Side-chain replacements in a nanobody against a Peptoniphilus single-stranded DNA-binding protein

The target is a single-stranded DNA-binding protein from Peptoniphilus, or possibly one domain of it: MNKVFLNGNLCKEPELHYTTTGKAICQVSIAVRATEDRSDFILLKAWTKTAELLCQYCNKGDKITVEGRLTSEKYQKDGKDAYISYVTIDKLAFGFKPKGGNNEN

The starting binder is a nanobody (VHH) of 118 residues: QVQLVQSGGGLVQAGGSLRLSCAASVRIDDFYAVGWYRQAPGKQRELVADIYRGGRTKYADSGKGRFTISRDNAKNTVYLQMNRLKPEDTAVYYCHALDSGFDNGEAWGQGTQVTVSS

Folding the sequences together gives this model.
């Protein structure tokens, strides 16, 4: 089981990019409150429609809710294995909780 | 099923004004964003303006300083006031609404023609 649920604020303007095969992609971090004095900065990756929605409808500082999975990618740096971790977004919700939701913070 | 019903288009001379209306079958506050897109012949559909829950607005450069999006919650209606119209504004205009939840439901109006003669 690999599931991540995050609620936080976008750290920068999301920017839309395309792969060599033409698939839409967006990478952006969110700030998630960890304690009263600290936030965790979590890198997100979105694909296709989710990337388009994120980039079109969200700005720096906007609050989003994410359901996704933790992803680890291996790459070569100076001939050695290196790793980057991020959350791949499966589902995106905008702003605060949907209708009928309670205030949880 | 959400329905968006548009009105207010037509033919106008350059420099004129039109107001487009979009009436929703549900409360406007049920959406994260309501906005207007346009599509000219042979071109892709493009954003014109969005209004978000809470009143924040966003405008495409093409209508900067000339177009104003607004809402009337009592009437469940969103408006696009278009001033100083140019022939380049000729297009079919579509109302669009985006749900805030995880299923990201979208609704589109039927489209209305705006034609700006020189």
């Amino acid at each position: 089981m690999n599931k991540v649920f995050l609620n936080g604020n976008l750290c920068k303007e999301p920017e839309l990019h395309y792969t060599t095969t033409g698939k839409a992609i967006c990478q952006v971090s969110i700030a998630v409150r960890a304690t009263e004095d600290r936030s965790d900065f979590i890198l997100l990756k979105a694909w296709t429609k989710t990337a388009e929605l994120l980039c079109q409808y969200c700005n720096k500082g906007d609050k989003i809710t994410v359901e996704g999975r933790l992803t680890s990618e291996k790459y070569q740096k100076d001939g050695k294995d290196a790793y980057i971790s991020y959350v791949t977004i499966d589902k995106l919700a905008f702003g605060f909780k949907p209708k009928g939701g309670n205030n949880e913070n | 099923q959400v329905q968006l019903v548009q009105s207010g288009g037509g033919l106008v001379q350059a420099g004129g004004s039109l107001r487009l209306s979009c009436a929703a079958s549900v409360r406007i506050d049920d959406f994260y964003a309501v906005g207007w897109y346009r599509q000219a012949p042979g071109k892709q559909r493009e954003l014109v303006a969005d209004i978000y829950r809470g009143g924040r607005t966003k405008y495409a450069d093409s209508g900067k300083g000339r177009f104003t999006i607004s809402r009337d919650n009592a009437k469940n209606t969103v408006y696009l006031q278009m001033n100083r119209l140019k022939p380049e504004d000729t297009a079919v205009y579509y109302c669009h609404a985006l749900d805030s939840g995880f299923d990201n439901g979208e609704a589109w109006g039927q489209g209305t023609q705006v034609t700006v003669s020189s």

Residues are numbered sequentially along each chain, without an antibody numbering scheme. Every complex described here is a model, and every binding outcome is computed from such models rather than measured.

The site combines a target helix carrying Lys49, Leu53, Gln56 and Tyr57, strands carrying Asp62, Thr65, Glu67 and Lys91 to Phe94, and loops carrying Asn59 and Phe96. In the starting design, the binder's Tyr32, Ala33, Tyr52 and Leu98 gather around the target's Tyr57, while binder residues Tyr37, Arg56 and Lys58 make polar contacts nearby. CDR3 runs along the target's Lys91 to Phe94, and its Glu106 forms a salt bridge with the target's Lys49. Each variant is made from the running best, initially the starting design, and is compared with it.

1. Y52I/R53T/S100L is predicted to bind far worse than the starting design. Before replacement, Tyr52 and Arg53 of CDR2 rest against the target's Tyr57 and Phe96, respectively, and Ser100 of CDR3 shares a backbone hydrogen bond with the target's Phe94. The variant cannot be placed reliably on the target, so its contacts are unknown, and the loss cannot be assigned to any one replacement.

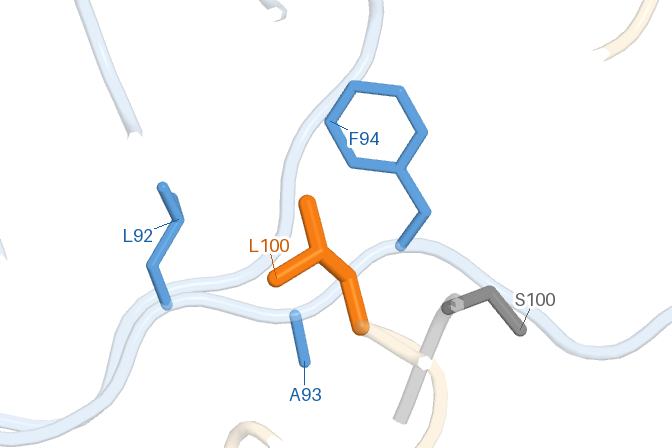
S100L beside target Leu92, Ala93 and Phe94, with the old side chain in gray, the new one in orange and target residues in blue. Each close-up shows one of several predicted models, with close polar atoms joined by dashes; the description keeps to bonds found in a majority of the models.

2. With Y32S/L98N/N104T, predicted affinity is much lower. The binder's Tyr32 (CDR1) and Leu98 (CDR3) both lie against the target's Tyr57 and Phe94, while Asn104 (CDR3) touches target Leu53 and hydrogen bonds to the backbone of Leu92. No dependable pose emerges for the variant. Small polar side chains may cover the aromatic patch poorly, although the three effects cannot be separated.

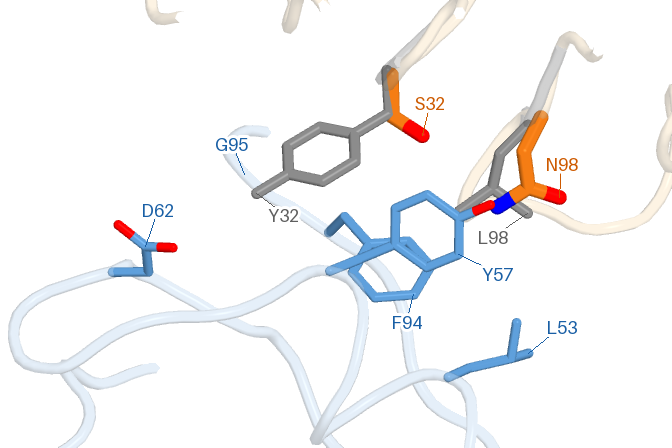
Y32S and L98N laid onto the earlier design's pose, near target Leu53, Tyr57 and Phe94.

3. D30T/Y32G/R56Y ranks far worse. Asp30 of CDR1 has no lasting contact to lose, but glycine removes the ring that Tyr32 sets against the target's Tyr57 and Phe94. In CDR2, Arg56 hydrogen bonds to target Asn59 and forms a salt bridge with Asp62, which a neutral tyrosine cannot reproduce. Either loss could matter, and the variant's position on the target is too uncertain to tell them apart.

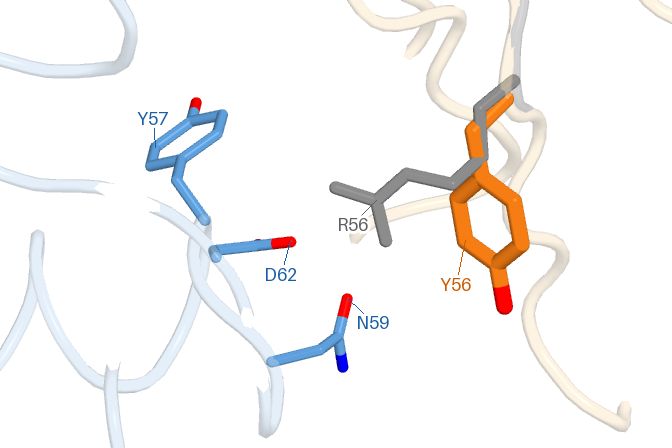
R56Y laid onto the earlier design's pose, near target Tyr57, Asn59 and Asp62.

4. N104F is expected to be a much weaker binder. The binder's Asn104 both touches the target's Leu53 and hydrogen bonds to its Leu92 backbone. A phenyl ring cannot form that bond and needs more room. The model settles on no reliable arrangement, so the explanation is inferred from the original contacts.

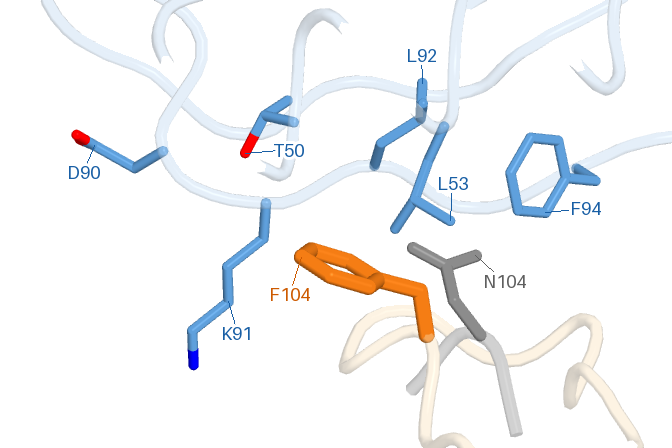
N104F among target Leu53, Lys91, Leu92 and Phe94.

5. For S100L alone, the predicted effect is negative, and the starting design remains the running best. The binder's Ser100 bonds to the target's Phe94 through main-chain atoms, which leucine also possesses. Even so, the variant has no well-defined pose, and the contacts do not reveal why.

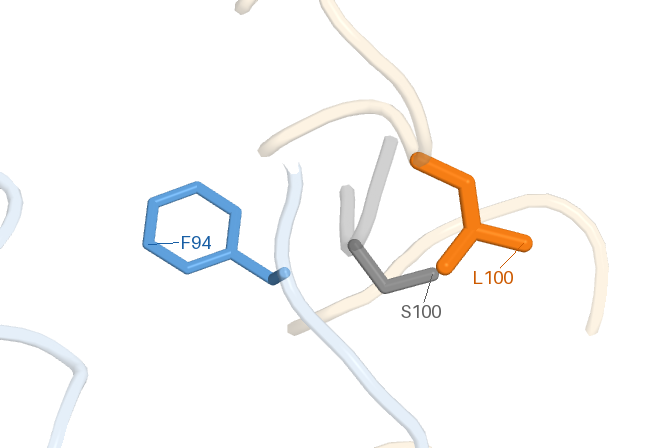
S100L next to target Phe94.

6. Y52I/R53T/G54S is predicted to bind far better and becomes the running best. In CDR2, Ile52 only grazes the target's Tyr57, against which tyrosine had packed, and Thr53 gives up the contact that arginine made with target Phe96. Position 54 has no persistent contact as either glycine or serine, and the salt bridge from binder Glu106 to target Lys49 disappears. These losses do not explain the gain. Variant 1 shares two of the replacements, but it also carries S100L, so the comparison does not isolate G54S.

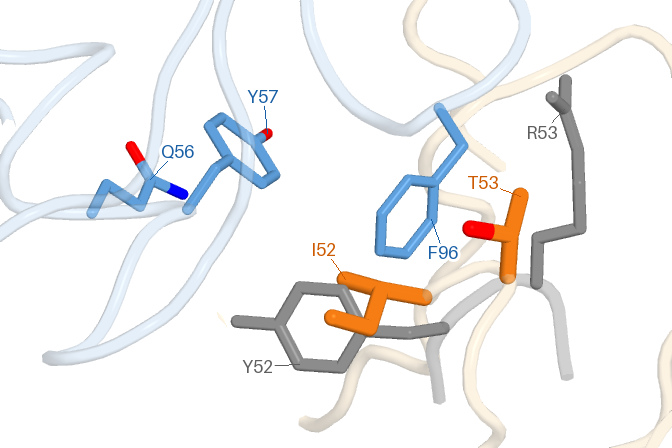
Y52I and R53T near target Gln56, Tyr57 and Phe96.

7. S100L, now made alongside the altered CDR2, has a much lower predicted affinity than the running best. Serine again provides a backbone hydrogen bond to the target's Phe94, and the leucine variant again cannot be positioned with confidence. The CDR2 replacements are therefore not sufficient to make leucine favorable here.

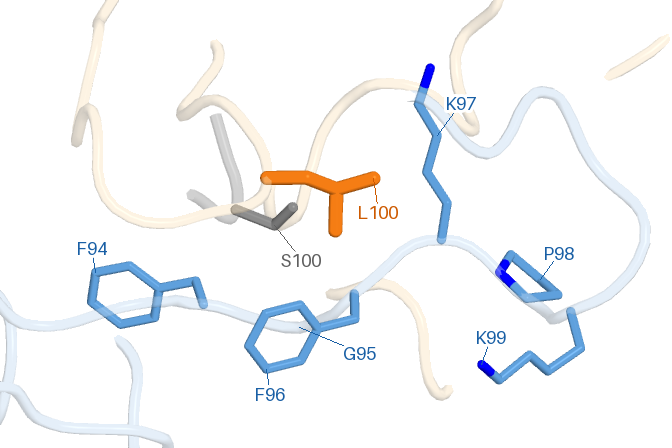
S100L beside the target segment from Phe94 to Lys99.

8. I52F ranks worse, so isoleucine is kept. Phenylalanine restores packing against the target's Tyr57, which the binder's Ile52 scarcely reaches, but the added contact brings no benefit. One possible reading is that CDR2 accommodates an aliphatic side chain at this position more easily than a rigid ring.

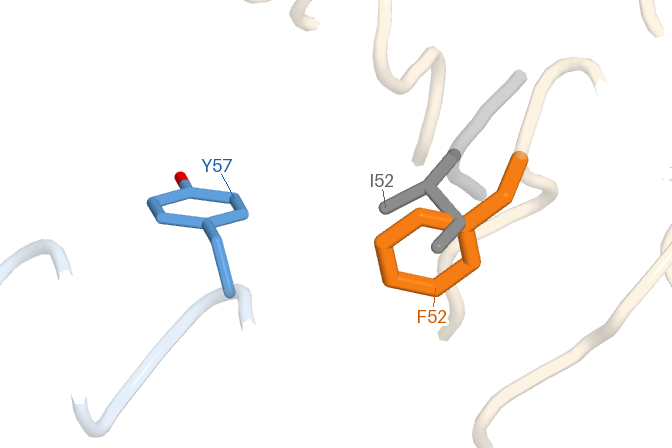
I52F next to target Tyr57.

9. The predicted effect of F102T is strongly negative. Phe102 of CDR3 spreads over the target's Thr65, Val66, Glu67, Lys91, Leu92 and Ala93, whereas threonine reaches only Lys91. The salt bridge between binder Glu106 and target Lys49 returns without making up the difference. The ring probably matters because it covers a broad area of strand surface, including the nonpolar portions of charged side chains.

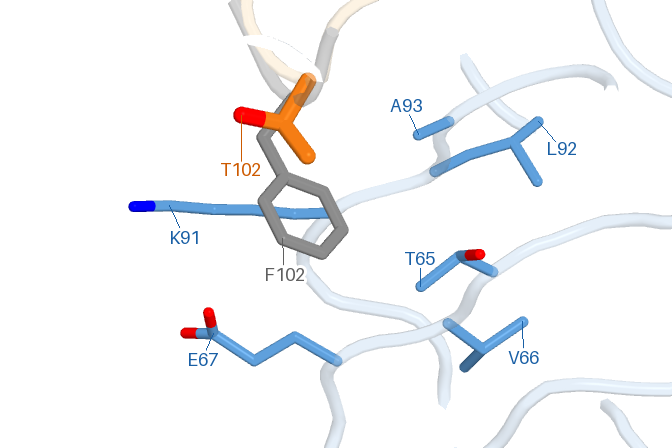
F102T over target Thr65 to Glu67 and Lys91 to Ala93.

10. With F31K, predicted affinity is higher, and the replacement is carried forward. Neither side chain at this CDR1 position holds a contact with the target, but the pose shifts. The binder's Tyr32 loses its packing against target Tyr57 and Phe94, together with its hydrogen bond to the Tyr57 backbone. In exchange, binder Ala33 meets Phe94, Ile52 settles against Tyr57, and Thr53 hydrogen bonds to the backbone of target Gly95. The benefit appears to be indirect, and the contacts do not show why lysine brings about the shift.

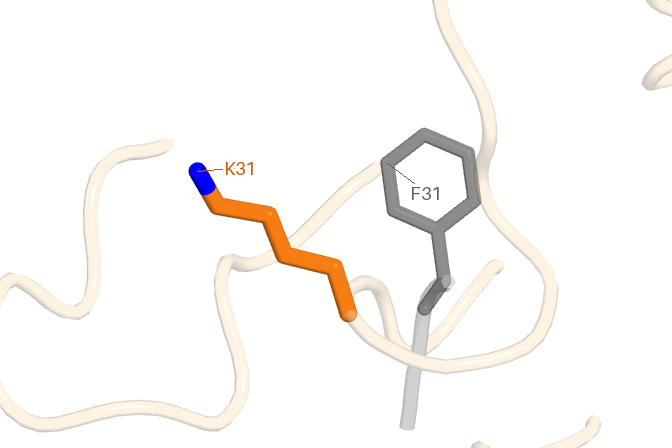
F31K, with no target residue close enough to be drawn.

11. L98E is predicted to bind far worse. In the running best, the binder's Leu98 nestles among the target's Leu53, Tyr57 and Phe94, while the glutamate variant has no trustworthy pose. A carboxylate in this hydrophobic patch would have to shed water without gaining a charged partner, which is a likely source of the penalty.

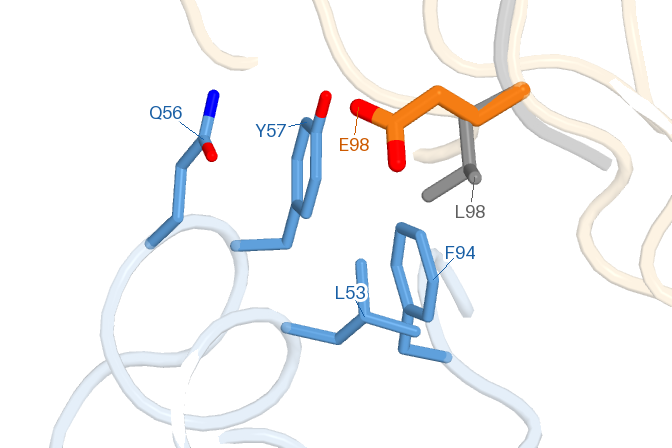
L98E laid onto the earlier design's pose, near target Leu53, Gln56, Tyr57 and Phe94.

12. F102K is expected to be a much weaker binder. Lysine forms a salt bridge with the target's Glu67 and still lies against Lys91, and binder Asp50 gains contact with target Tyr57. However, the ring's packing against target Thr65, Val66, Leu92 and Ala93 is gone. Together with variant 9, this suggests that surface coverage is worth more at position 102 than a complementary charge.

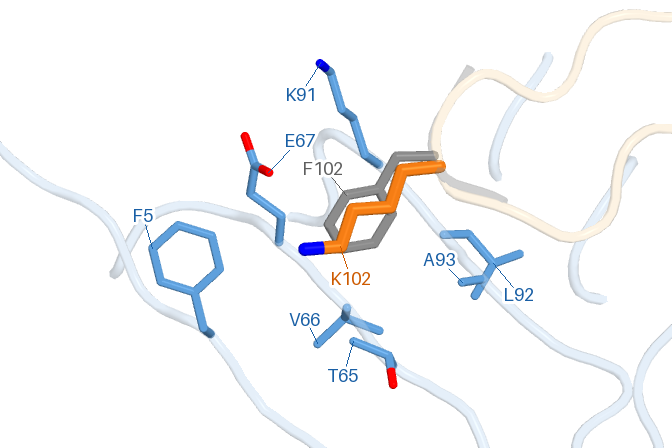
F102K near target Thr65, Glu67, Lys91, Leu92 and Ala93.

13. N104L ranks far worse. Leucine is close to asparagine in size and keeps the contact with the target's Leu53, but it loses the hydrogen bond to the backbone of target Leu92. Covering a backbone polar group without supplying a partner is generally costly, and that may account for this result as well as that of variant 4.

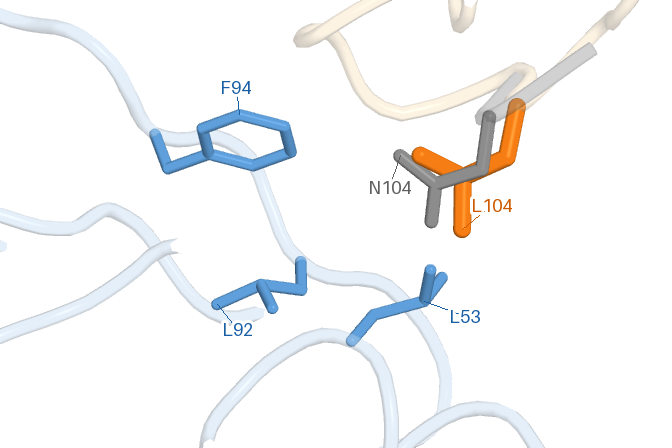
N104L among target Leu53, Leu92 and Phe94.

14. S100L, made in the design that now carries Lys31, is predicted to bind better and becomes the running best. Leucine preserves serine's backbone hydrogen bond and packing with the target's Phe94, and also reaches Phe96. CDR2 changes partners as well: Ile52 meets target Phe96, while Thr53 and Ser54 exchange hydrogen bonds to the Gly95 backbone for bonds to the backbones of Phe96 and Lys97, respectively. Binder Ala33 loses contact with Phe94. This variant differs from variant 7 only by F31K, so the shifted pose plausibly lets leucine fit against both aromatic rings in a way that the earlier backgrounds did not.

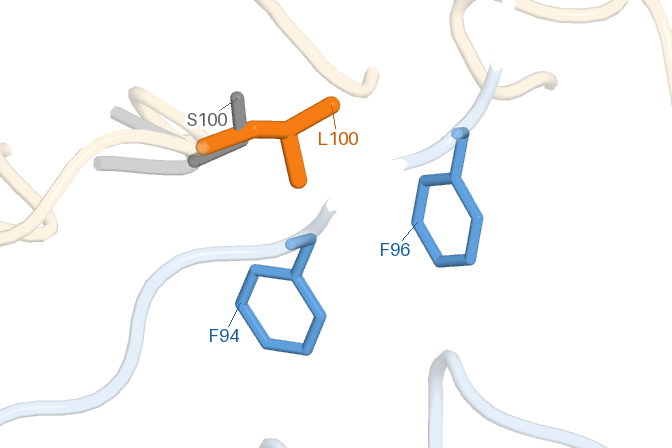
S100L beside target Phe94 and Phe96.

15. I52L leaves predicted affinity about the same, and the running best retains isoleucine. Both side chains rest against the target's Phe96, and leucine also touches Tyr57. As in variant 8, extra contact with Tyr57 from this position gives no advantage, although the two aliphatic isomers appear interchangeable.

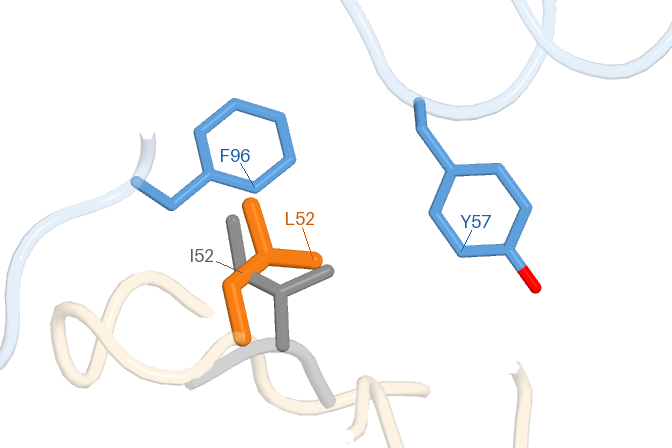
I52L near target Tyr57 and Phe96.

16. For S54R/G55A/L98F, the predicted effect is strongly negative. The binder's Phe98 keeps leucine's contacts with target Leu53 and Tyr57 and adds Phe94, and binder Leu100 gains contact with Tyr57. In CDR2, however, Arg54 lacks serine's backbone bond to target Lys97, Thr53 loses its bond to the Phe96 backbone, and position 55 stays out of contact. The salt bridge from binder Glu106 to target Lys49, present in the running best, is also lost. The missing polar contacts may outweigh the added packing, but no single replacement can be blamed.

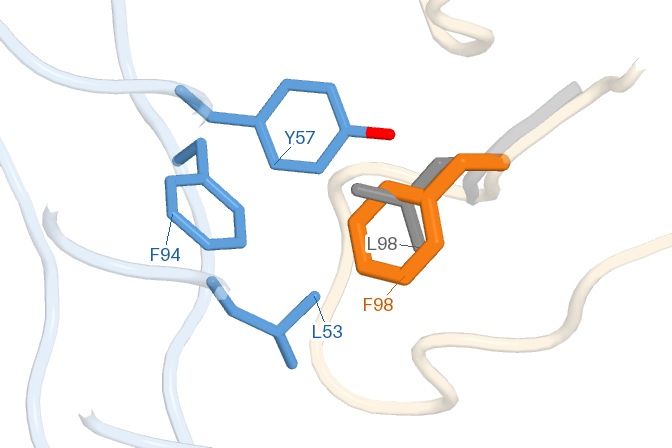
L98F among target Leu53, Tyr57 and Phe94.

17. D50E/G55V/F102L has a much lower predicted affinity. In CDR2, Asp50 hydrogen bonds to the target's Gln56, whereas the longer glutamate lies against Tyr57 instead; Val55, like glycine, makes no stable contact. Leu102 retains target Lys91, Leu92 and Ala93 but falls short of Thr65. Binder Thr53 and Ser54 also lose their bonds to the target backbone, and Leu100 parts from Phe96. The result is consistent with a preference for the ring at 102, although the CDR2 replacements could equally be responsible.

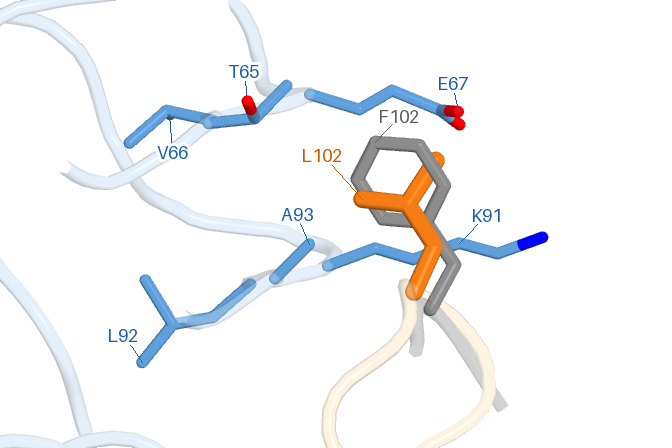
F102L over target Thr65, Glu67, Lys91, Leu92 and Ala93.

18. N104G is predicted to bind worse. Glycine gives up both the contact with the target's Leu53 and the hydrogen bond to its Leu92 backbone, and binder Leu98 loses touch with Leu53 too. The penalty is smaller than for leucine or phenylalanine, perhaps because glycine leaves the target backbone accessible to water, though those variants were made in different backgrounds.

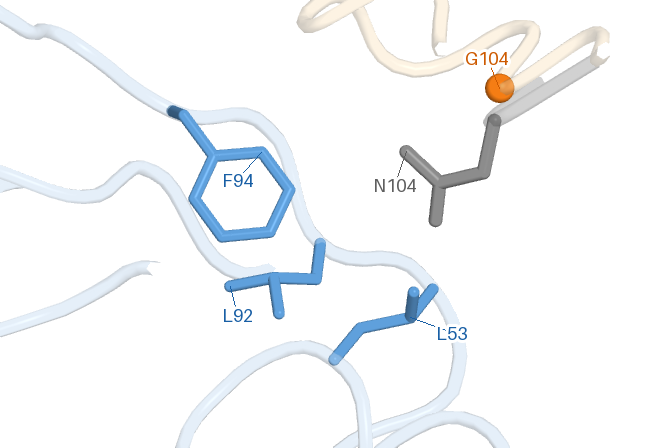
N104G near target Leu53, Leu92 and Phe94.

19. S54A is expected to be a weaker binder and is not kept. The binder's Ser54 shares a backbone hydrogen bond with the target's Lys97, whereas alanine only brushes that residue. Because the bond involves main-chain atoms, the hydroxyl presumably helps indirectly, perhaps by holding the CDR2 turn in a suitable shape.

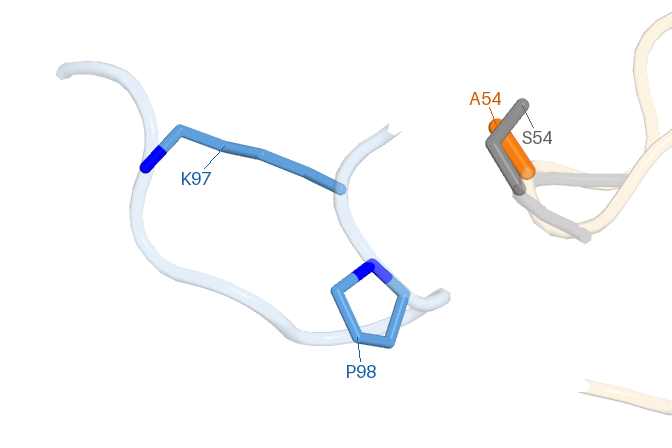
S54A beside target Lys97 and Pro98.

The best design overall is variant 14, which carries F31K/Y52I/R53T/G54S/S100L. It is predicted to bind far better than the starting design, and its interface is modeled with confidence.

Its sequence is: QVQLVQSGGGLVQAGGSLRLSCAASVRIDDKYAVGWYRQAPGKQRELVADIITSGRTKYADSGKGRFTISRDNAKNTVYLQMNRLKPEDTAVYYCHALDLGFDNGEAWGQGTQVTVSS

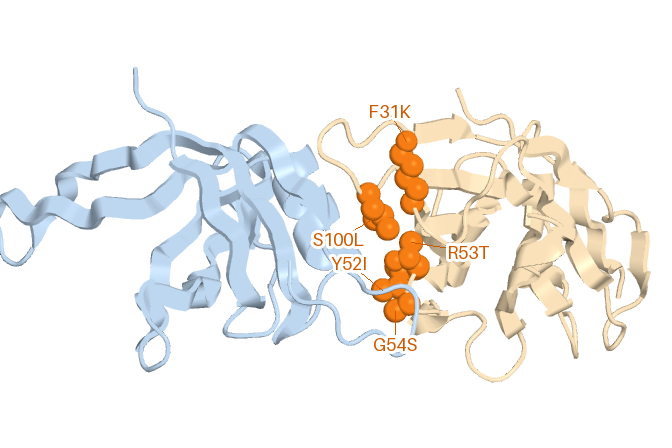
The whole final complex, with the target in pale blue, the binder in pale orange and the side chains that differ from the start as orange spheres.

The predictions favor a binder that combines hydrophobic packing with hydrogen bonds to the target's backbone. CDR3 carries much of this interface. Position 102 favors phenylalanine, lying across target Thr65 and Lys91 to Ala93, and position 98 suits leucine, against target Leu53 and Tyr57. Position 104 favors asparagine, which touches Leu53 while bonding to the Leu92 backbone. At position 100, leucine against target Phe94 and Phe96 is favored only in the background containing Lys31, a residue that itself stays clear of the target.

In CDR2, the predictions favor isoleucine or leucine at 52, against target Phe96, and serine at 54, which together with Thr53 bonds to the backbone of target Phe96 and Lys97. The final model also has polar contacts from binder Tyr37, Asp50 and Lys58 to target Gln56, and salt bridges from binder Arg56 to target Asp62 and from binder Glu106 to target Lys49, although none of these binder residues is tested alone.

The predictions argue against a negative charge at 98, a small polar or basic side chain at 102, a hydrophobic side chain or glycine at 104, phenylalanine at 52 and alanine at 54. They also give little reward to a new contact gained at the expense of broad strand packing or of hydrogen bonds to the target's backbone.